User: The target is an ATP synthase F1 complex delta/epsilon subunit N-terminal domain-containing protein from unclassified Candidatus Margulisiibacteriota, possibly just one domain of it. The binder is an antibody Fv.

Target sequence: MSQKLQCKIWSLKEKLFEGEIDSITYPNIDLGPTTILKDHIATVGLIKKGKLKYQANDELQSLEVSKGIIHVEKNQVVVLLMPS

Starting antibody: VH: DVQLQESGPSLVKPSQTLSLTCSVTGDSVTSKSWSWIRKFPGNRLEYMGYVTRSGRTYYNPSLKSRISITRDTSKNQYYLDLNSVTTEDTATYYCANNNGDYWGQGTLVTVSA VL: DIVLTQSPATLSVTPGNSVSLSCRASQSMSSNLHWYQQKSHESPRLLIKYISERVSGIPSRFSGSGSGTDFTLSINSVETEDFGMYFCQQSRVNKKTFGGGTKLEIK

Predicted complex (target, then binder):
Amino acid sequence: MSQKLQCKIWSLKEKLFEGEIDSITYPNIDLGPTTILKDHIATVGLIKKGKLKYQANDELQSLEVSKGIIHVEKNQVVVLLMPS
Amino acid sequence: DVQLQESGPSLVKPSQTLSLTCSVTGDSVTSKSWSWIRKFPGNRLEYMGYVTRSGRTYYNPSLKSRISITRDTSKNQYYLDLNSVTTEDTATYYCANNNGDYWGQGTLVTVSA
Amino acid sequence: DIVLTQSPATLSVTPGNSVSLSCRASQSMSSNLHWYQQKSHESPRLLIKYISERVSGIPSRFSGSGSGTDFTLSINSVETEDFGMYFCQQSRVNKKTFGGGTKLEIK
């Protein structure tokens, strides 16, 4: 098995999620819903208001977000969420 | 096609460790996240914890100092160890995959002196 | 902890009639609210996931609805095999919790 996609989702106050994920779909400001899978090339995305969805531990999670950024590199996903 | 079966003692004395095995057939123990759930007398269900596909664990905080969930990939099994049991740990114990698609038949464990 | 309160505790119904089972959450939920059935001497069976998604093989008389803190499992035209316990369960946070259950019994 190659490396698994690792994810951290933070807000100003706390860590909202940290762990292994299979996928994450974010509302990209320019592209709309954009999905990151294992072995995705390095990217930075701007998150607009919408739903952030991620598959973790065989379950789908859905989080309402207002804005933020996502950074993907070497199977590491970091989401930083800003207040509306 | 995926089947789960719990095994272990039906009677455990207070202060001992309750140890249960879940045997997985039809899938690899490393292909899913696997959990333990128990049902107390009176139909109350409690989620105890899980082990992920990569082997990381999560434990219900009410049990965290007493619970251990491990697995053995060569035997295709995962395990529950619950330390320092009391009569309040008497329950039917189930293994299941984490999203709840597959469940074992359950095993009643009585904690009694 | 997210507390799930199910009501009523017991619901008596004549086969053929329809019922609704309530689950109320102590916090607003996203979509991570699920429903299980457990008949006597059987393991729990997942019926509805993510509020309203019926699991494959579950009869269409079962449906789920709700949002926020209030969720409902509906059974249209109850059949004799439907009697048993029904639990809601949340997976919004890592510490998953179950409701206290509703017993569906013959009137």

What does the site look like?

Model: It is mostly strand, comprising target E14, L16, D22, K51, K53, Q55 and E59 through E64, with N57 and D58 in a loop. Numbering runs sequentially along each chain, not by an antibody scheme. All structures and binding effects here are computed, not measured. The starting antibody, our first parent sequence, has no reliably modelled pose.

User: What does heavy-chain S33D, in CDR-H1, do?

Model: It is predicted to be deleterious. Neither serine nor aspartate gives a dependable pose, so contacts cannot explain the result.

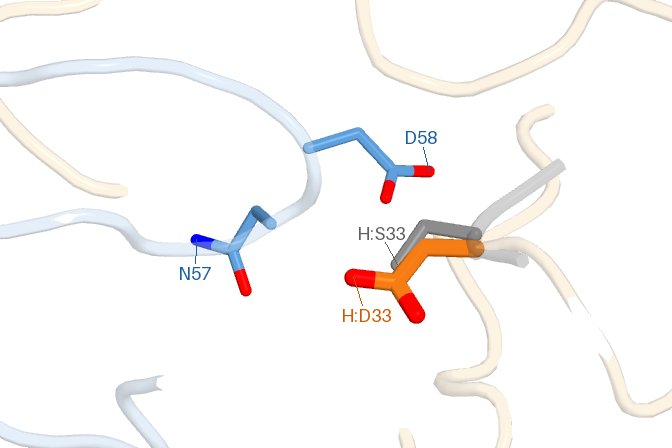
Heavy-chain S33D is shown near target N57 and D58, with the old side chain gray, the new one orange and target residues blue. Only one of the repeated predictions is pictured each time, with dashes for its possible hydrogen bonds; some don't hold up in repeat predictions, and the text doesn't count them.

User: And light-chain S52D, in CDR-L2?

Model: This mutation is also predicted to be deleterious. It adds a negative charge, but the pose remains uncertain and no cause can be assigned.

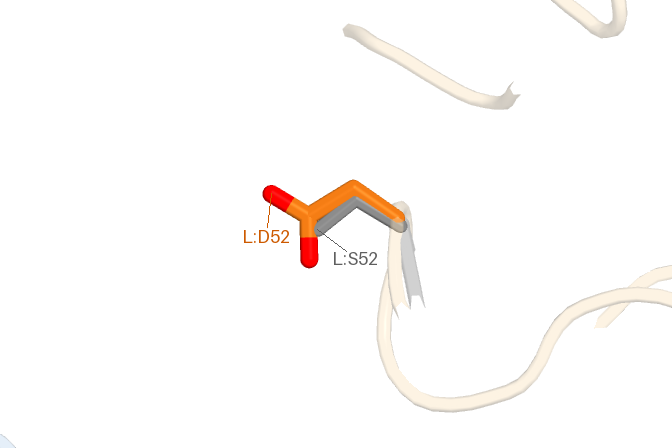
Light-chain S52D is shown with the old binder laid onto the new pose and no target residue close enough to draw.

User: What about heavy-chain S33G with light-chain S30A in CDR-L1 and K96R in CDR-L3?

Model: Together they are predicted to be deleterious. The placement is still unresolved, and the three effects cannot be separated.

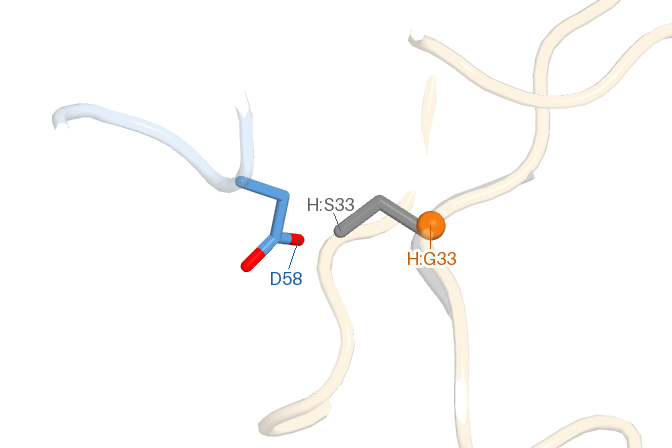
Heavy-chain S33G is shown near target D58, with the old binder laid onto the new pose.

User: How does heavy-chain S33A fare?

Model: It is predicted to be beneficial, and this variant becomes the parent sequence. A credible pose appears, with the alanine resting against target D58. A small methyl group probably suits this spot better than serine's hydroxyl, while the earlier aspartate would put one acid beside another.

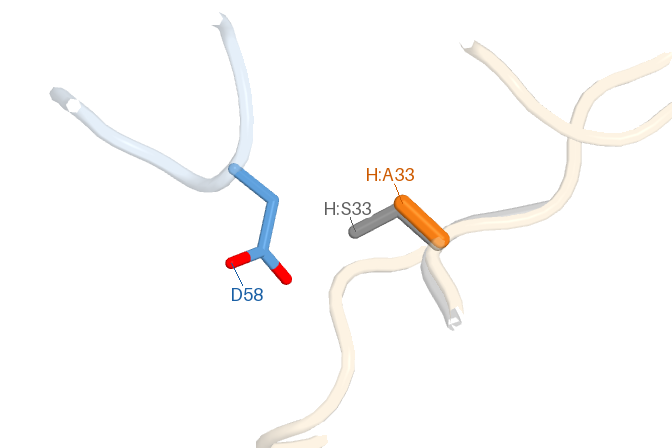
Heavy-chain S33A is shown beside target D58, with the old binder laid onto the new pose.

User: Suppose the heavy chain takes A33N, plus Y50I and R53Y in CDR-H2.

Model: The combination is predicted to be strongly deleterious. In the parent sequence, heavy-chain A33 touches target D58, heavy-chain Y50 hydrogen-bonds to the backbone of target N57, and heavy-chain R53 holds target D58 through packing, a salt bridge and a backbone hydrogen bond. The variant has no trustworthy pose, plausibly because three contacts with one loop are disturbed at once.

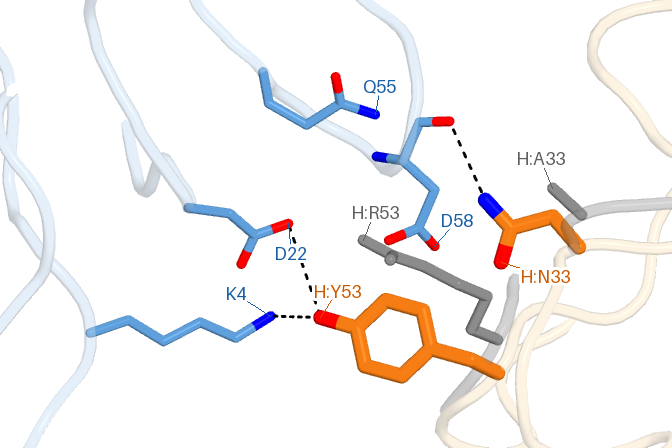
Heavy-chain R53Y and A33N are shown with target K4, D22, Q55 and D58.

User: What comes of light-chain S30N and V93G?

Model: The pair is predicted to be beneficial, and both are carried forward. Light-chain N30 packs against target L63, which serine only grazed. Light-chain G93 makes a backbone hydrogen bond to target Q61, where valine had no lasting contact, so removing the branched side chain may let CDR-L3 approach. Elsewhere, heavy-chain R53 gains a salt bridge to target D22 and light-chain Y50 a backbone hydrogen bond to target K51, though two other hydrogen bonds go. Neither mutation can be credited alone.

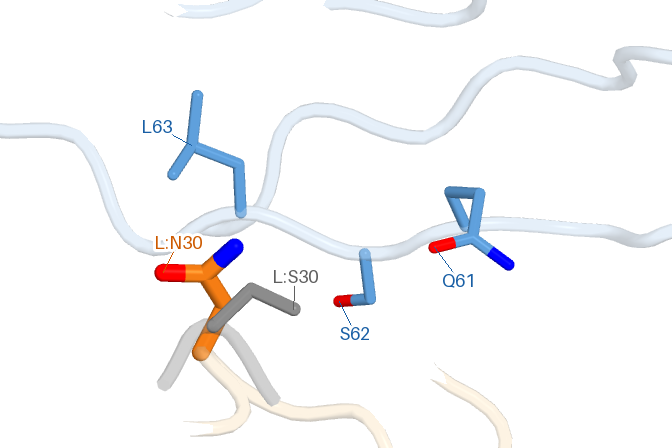
Light-chain S30N is shown with target Q61, S62 and L63.

User: And light-chain N30Y?

Model: That is predicted to be neutral, so the parent sequence keeps asparagine. Both side chains lie against target L63, suggesting that the ring fits but adds little by itself.

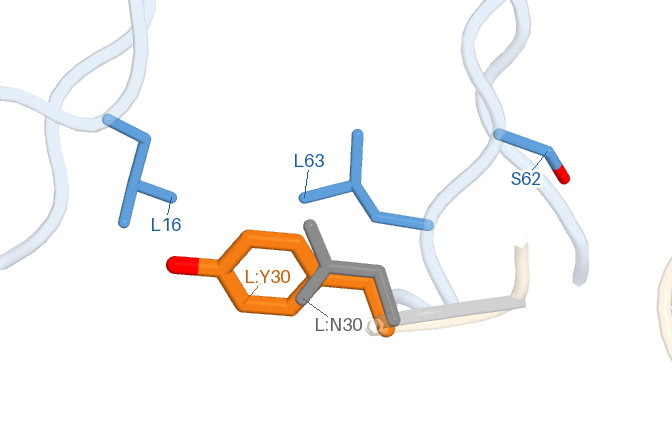
Light-chain N30Y is shown with target L16, S62 and L63.

User: What happens with heavy-chain Y58Q in CDR-H2 and light-chain Y50N in CDR-L2?

Model: This variant is predicted to be strongly deleterious. Heavy-chain Y58 packs against and hydrogen-bonds to target N57, and glutamine keeps neither contact. Light-chain Y50 covers target L60 and S62 and hydrogen-bonds with target K51 and L60, whereas asparagine merely brushes L60. The pose shifts too, probably because two broad aromatic surfaces are gone.

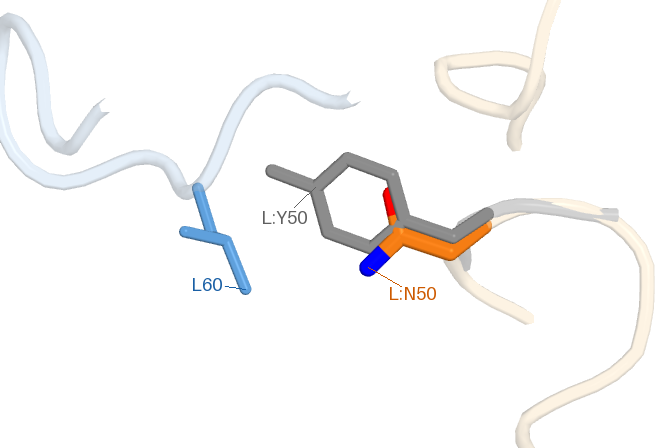
Light-chain Y50N is shown near target L60, with the old binder laid onto the new pose.

User: How about light-chain N30K, N32L and G93K?

Model: These are predicted to be highly deleterious as a set. In the parent sequence, light-chain N30 meets target L63, light-chain G93 bonds to target Q61, and light-chain N32 lies against target Q61 and S62 while bonding to the S62 backbone. No reliable pose survives. Leucine cannot make a side-chain hydrogen bond and the lysines may crowd the strand, but the individual effects are unknown.

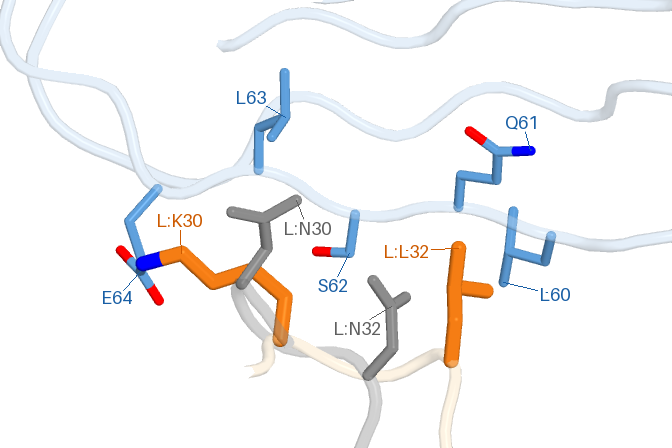
Light-chain N32L and N30K are shown along target L60 through E64.

User: What if heavy-chain Y58F accompanies light-chain Y50N?

Model: Again the result is predicted to be strongly deleterious. The phenylalanine makes no stable contact with target N57, the asparagine hardly reaches target L60, and light-chain S31 and N32 stop packing against target S62. Light-chain Y50N is common to two large setbacks, which makes it a suspect, though it never appears alone.

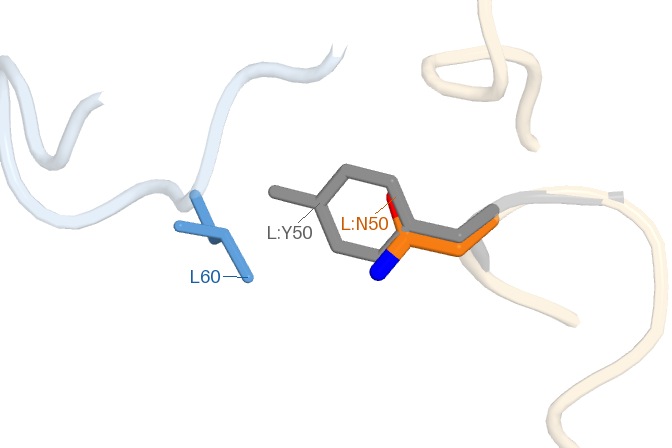
Light-chain Y50N is shown beside target L60, with the old binder laid onto the new pose.

User: What about heavy-chain N98E in CDR-H3 with light-chain R92L?

Model: The two are predicted to be deleterious. Heavy-chain N98 hydrogen-bonds to target E59, and glutamate replaces that bond with a close approach of like charges. Light-chain position 92 only skims target Q61 with either residue. Repulsion is the likelier cause, and a new bond from light-chain S91 to target E59 apparently does not compensate.

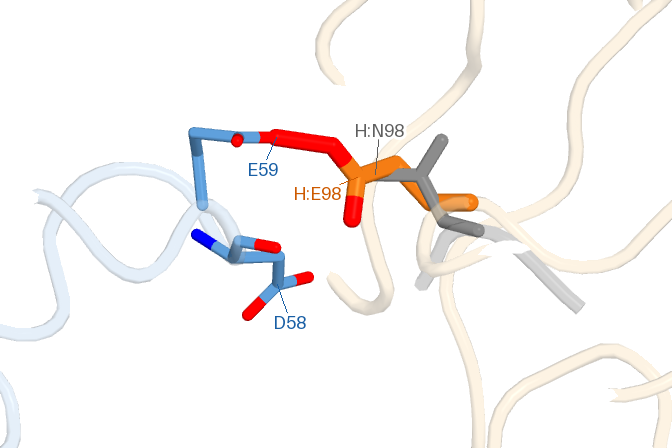
Heavy-chain N98E is shown with target D58 and E59.

User: And light-chain E53D with S91A?

Model: This pairing is predicted to be deleterious. Light-chain E53 forms salt bridges with target K51 and K53, and aspartate loses both. It has the same charge but is one carbon shorter, so reach probably matters. Light-chain position 91 keeps its backbone hydrogen bond to target Q61, which needs no serine hydroxyl.

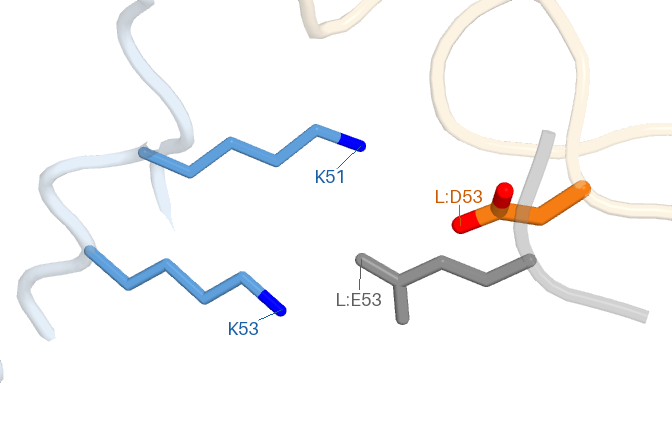
Light-chain E53D is shown with target K51 and K53.

User: How do heavy-chain T52Y and Y58R do alongside light-chain Y50F?

Model: Collectively they are predicted to be deleterious. Heavy-chain Y52 touches target N57 as well as the D58 that threonine contacts, but heavy-chain R58 loses hold of N57. Light-chain F50 still covers target L60 and S62 and adds packing against target K53, yet lacks tyrosine's bond to the L60 backbone. Light-chain S31 also lets go of target S62. The extra packing seems not to repay these losses.

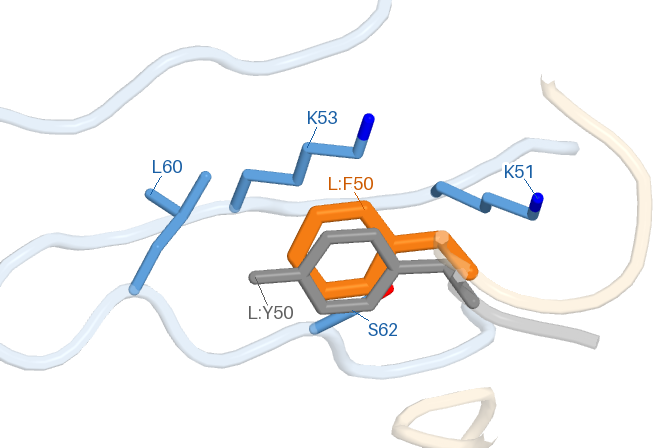
Light-chain Y50F is shown with target K51, K53, L60 and S62.

User: What does light-chain S31R do?

Model: On its own it is predicted to be deleterious. Serine nestles against target S62 and forms a backbone-to-backbone hydrogen bond with it. Arginine keeps only a glancing contact, and the pose shifts. Its bulk probably keeps the backbones apart, showing how a main-chain bond can depend on the side chain.

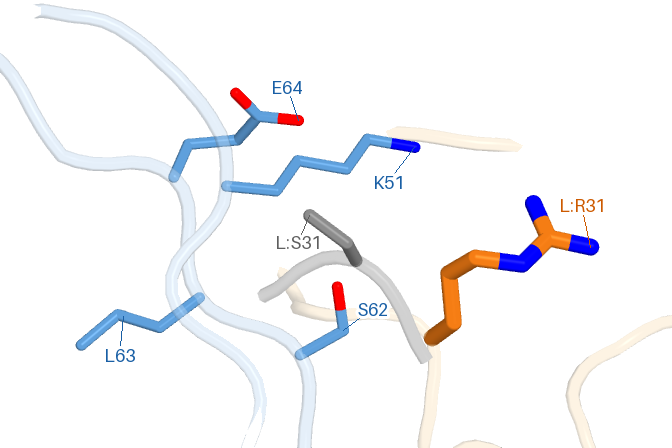
Light-chain S31R is shown with target K51, S62, L63 and E64.

User: And heavy-chain Y58G?

Model: This single mutation is predicted to be strongly deleterious. Glycine gives up both the packing and the hydrogen bond with target N57, and heavy-chain Y50 loses its bond to that residue's backbone. Some light-chain contacts go too, so the side chain at heavy-chain position 58 appears to steady the wider interface.

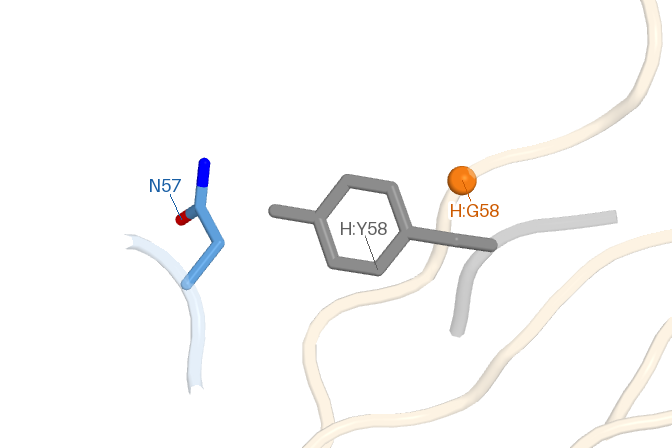
Heavy-chain Y58G is shown near target N57.

User: What about heavy-chain R53N with light-chain S31D and Y50F?

Model: The trio is predicted to be severely deleterious. The pose becomes uncertain. Asparagine cannot replace the arginine's salt bridges to target D22 and D58, aspartate alters the close fit against target S62, and phenylalanine lacks a hydroxyl for the target L60 backbone. Any of these could contribute.

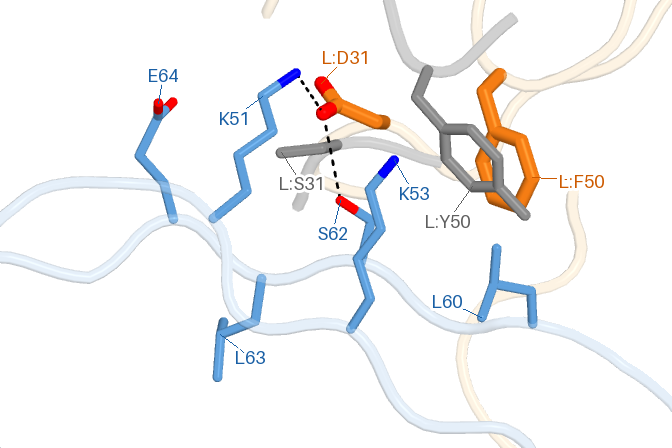
Light-chain S31D and Y50F are shown with target K51, K53, L60 and S62 through E64.

User: How does heavy-chain Y50H with light-chain S52W fare?

Model: It is predicted to be deleterious. Heavy-chain Y50 bonds to the target N57 backbone and leans on target E59, while the shorter histidine only grazes E59. Tryptophan packs against target K51, which serine scarcely meets, but that gain may not offset the weaker modelled hold on the loop, where heavy-chain A33 also leaves target D58.

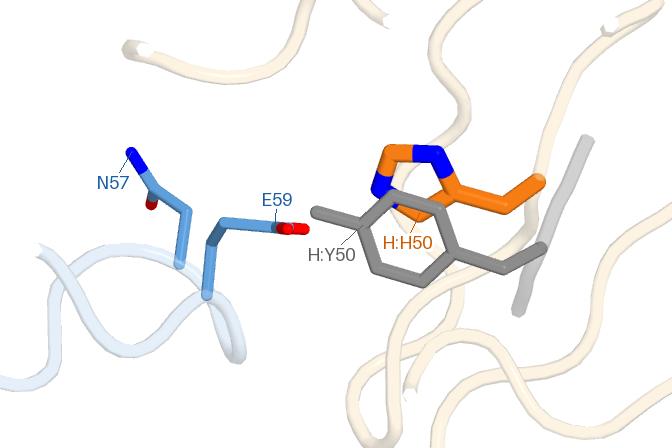
Heavy-chain Y50H is shown with target N57 and E59.

User: And heavy-chain Y58F with light-chain M29V and N30Y?

Model: This combination is predicted to be beneficial, and it becomes the parent sequence. Heavy-chain F58 loses the hydrogen bond to target N57 but keeps the packing, while heavy-chain T52 and R56 gain contacts with N57. Light-chain Y30 extends from target L63 to L16, a hydrophobic pair suited to a ring. Light-chain position 29 has no persistent target contact before or after. Since N30Y alone is predicted to be neutral, the gain presumably involves the other mutations, though their shares are unknown.

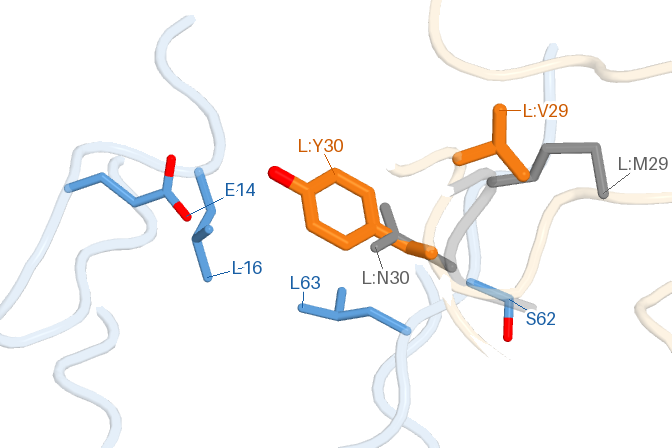
Light-chain N30Y and M29V are shown with target E14, L16, S62 and L63.

User: Which design is best overall?

Model: That last variant, which carries heavy-chain S33A and Y58F and light-chain M29V, S30Y and V93G. It is predicted to bind far better than the starting antibody, with a confidently modelled interface.

Its sequence: VH: DVQLQESGPSLVKPSQTLSLTCSVTGDSVTSKAWSWIRKFPGNRLEYMGYVTRSGRTFYNPSLKSRISITRDTSKNQYYLDLNSVTTEDTATYYCANNNGDYWGQGTLVTVSA VL: DIVLTQSPATLSVTPGNSVSLSCRASQSVYSNLHWYQQKSHESPRLLIKYISERVSGIPSRFSGSGSGTDFTLSINSVETEDFGMYFCQQSRGNKKTFGGGTKLEIK

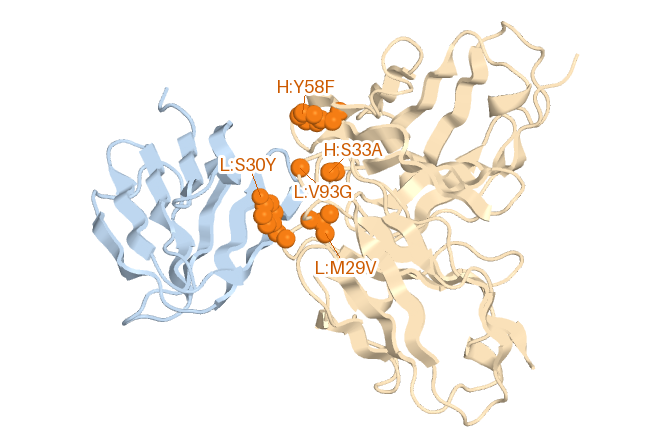
The whole final complex is shown with the target pale blue, the binder pale orange and side chains that differ from the start as orange spheres.

User: What does this target want from a binder?

Model: The predictions favor a heavy chain that surrounds target N57, D58 and E59. That means a small alanine at heavy-chain position 33, a positive arginine at 53 for D58, a tyrosine at 50 that reaches the N57 backbone, and an aromatic ring at 58, whose hydroxyl appears dispensable. Target E59 pairs with a neutral donor, heavy-chain N98, and a positive charge, light-chain K96.

Along target L60 to L63, they favor a close fit rich in backbone hydrogen bonds, using light-chain Y50, a compact S31, a polar N32 and G93. Light-chain position 30 accepts asparagine or tyrosine against target L63, and light-chain E53 supplies an acid long enough for target K51 and K53.

They disfavor acids facing target D58 or E59, bulk at light-chain position 31, a shortened acid at light-chain position 53, and loss of the rings at heavy-chain 50 and 58 or light-chain 50. Several of these preferences rest on combined mutations and are less certain than the single-mutation results at heavy-chain 33 and 58 and light-chain 31.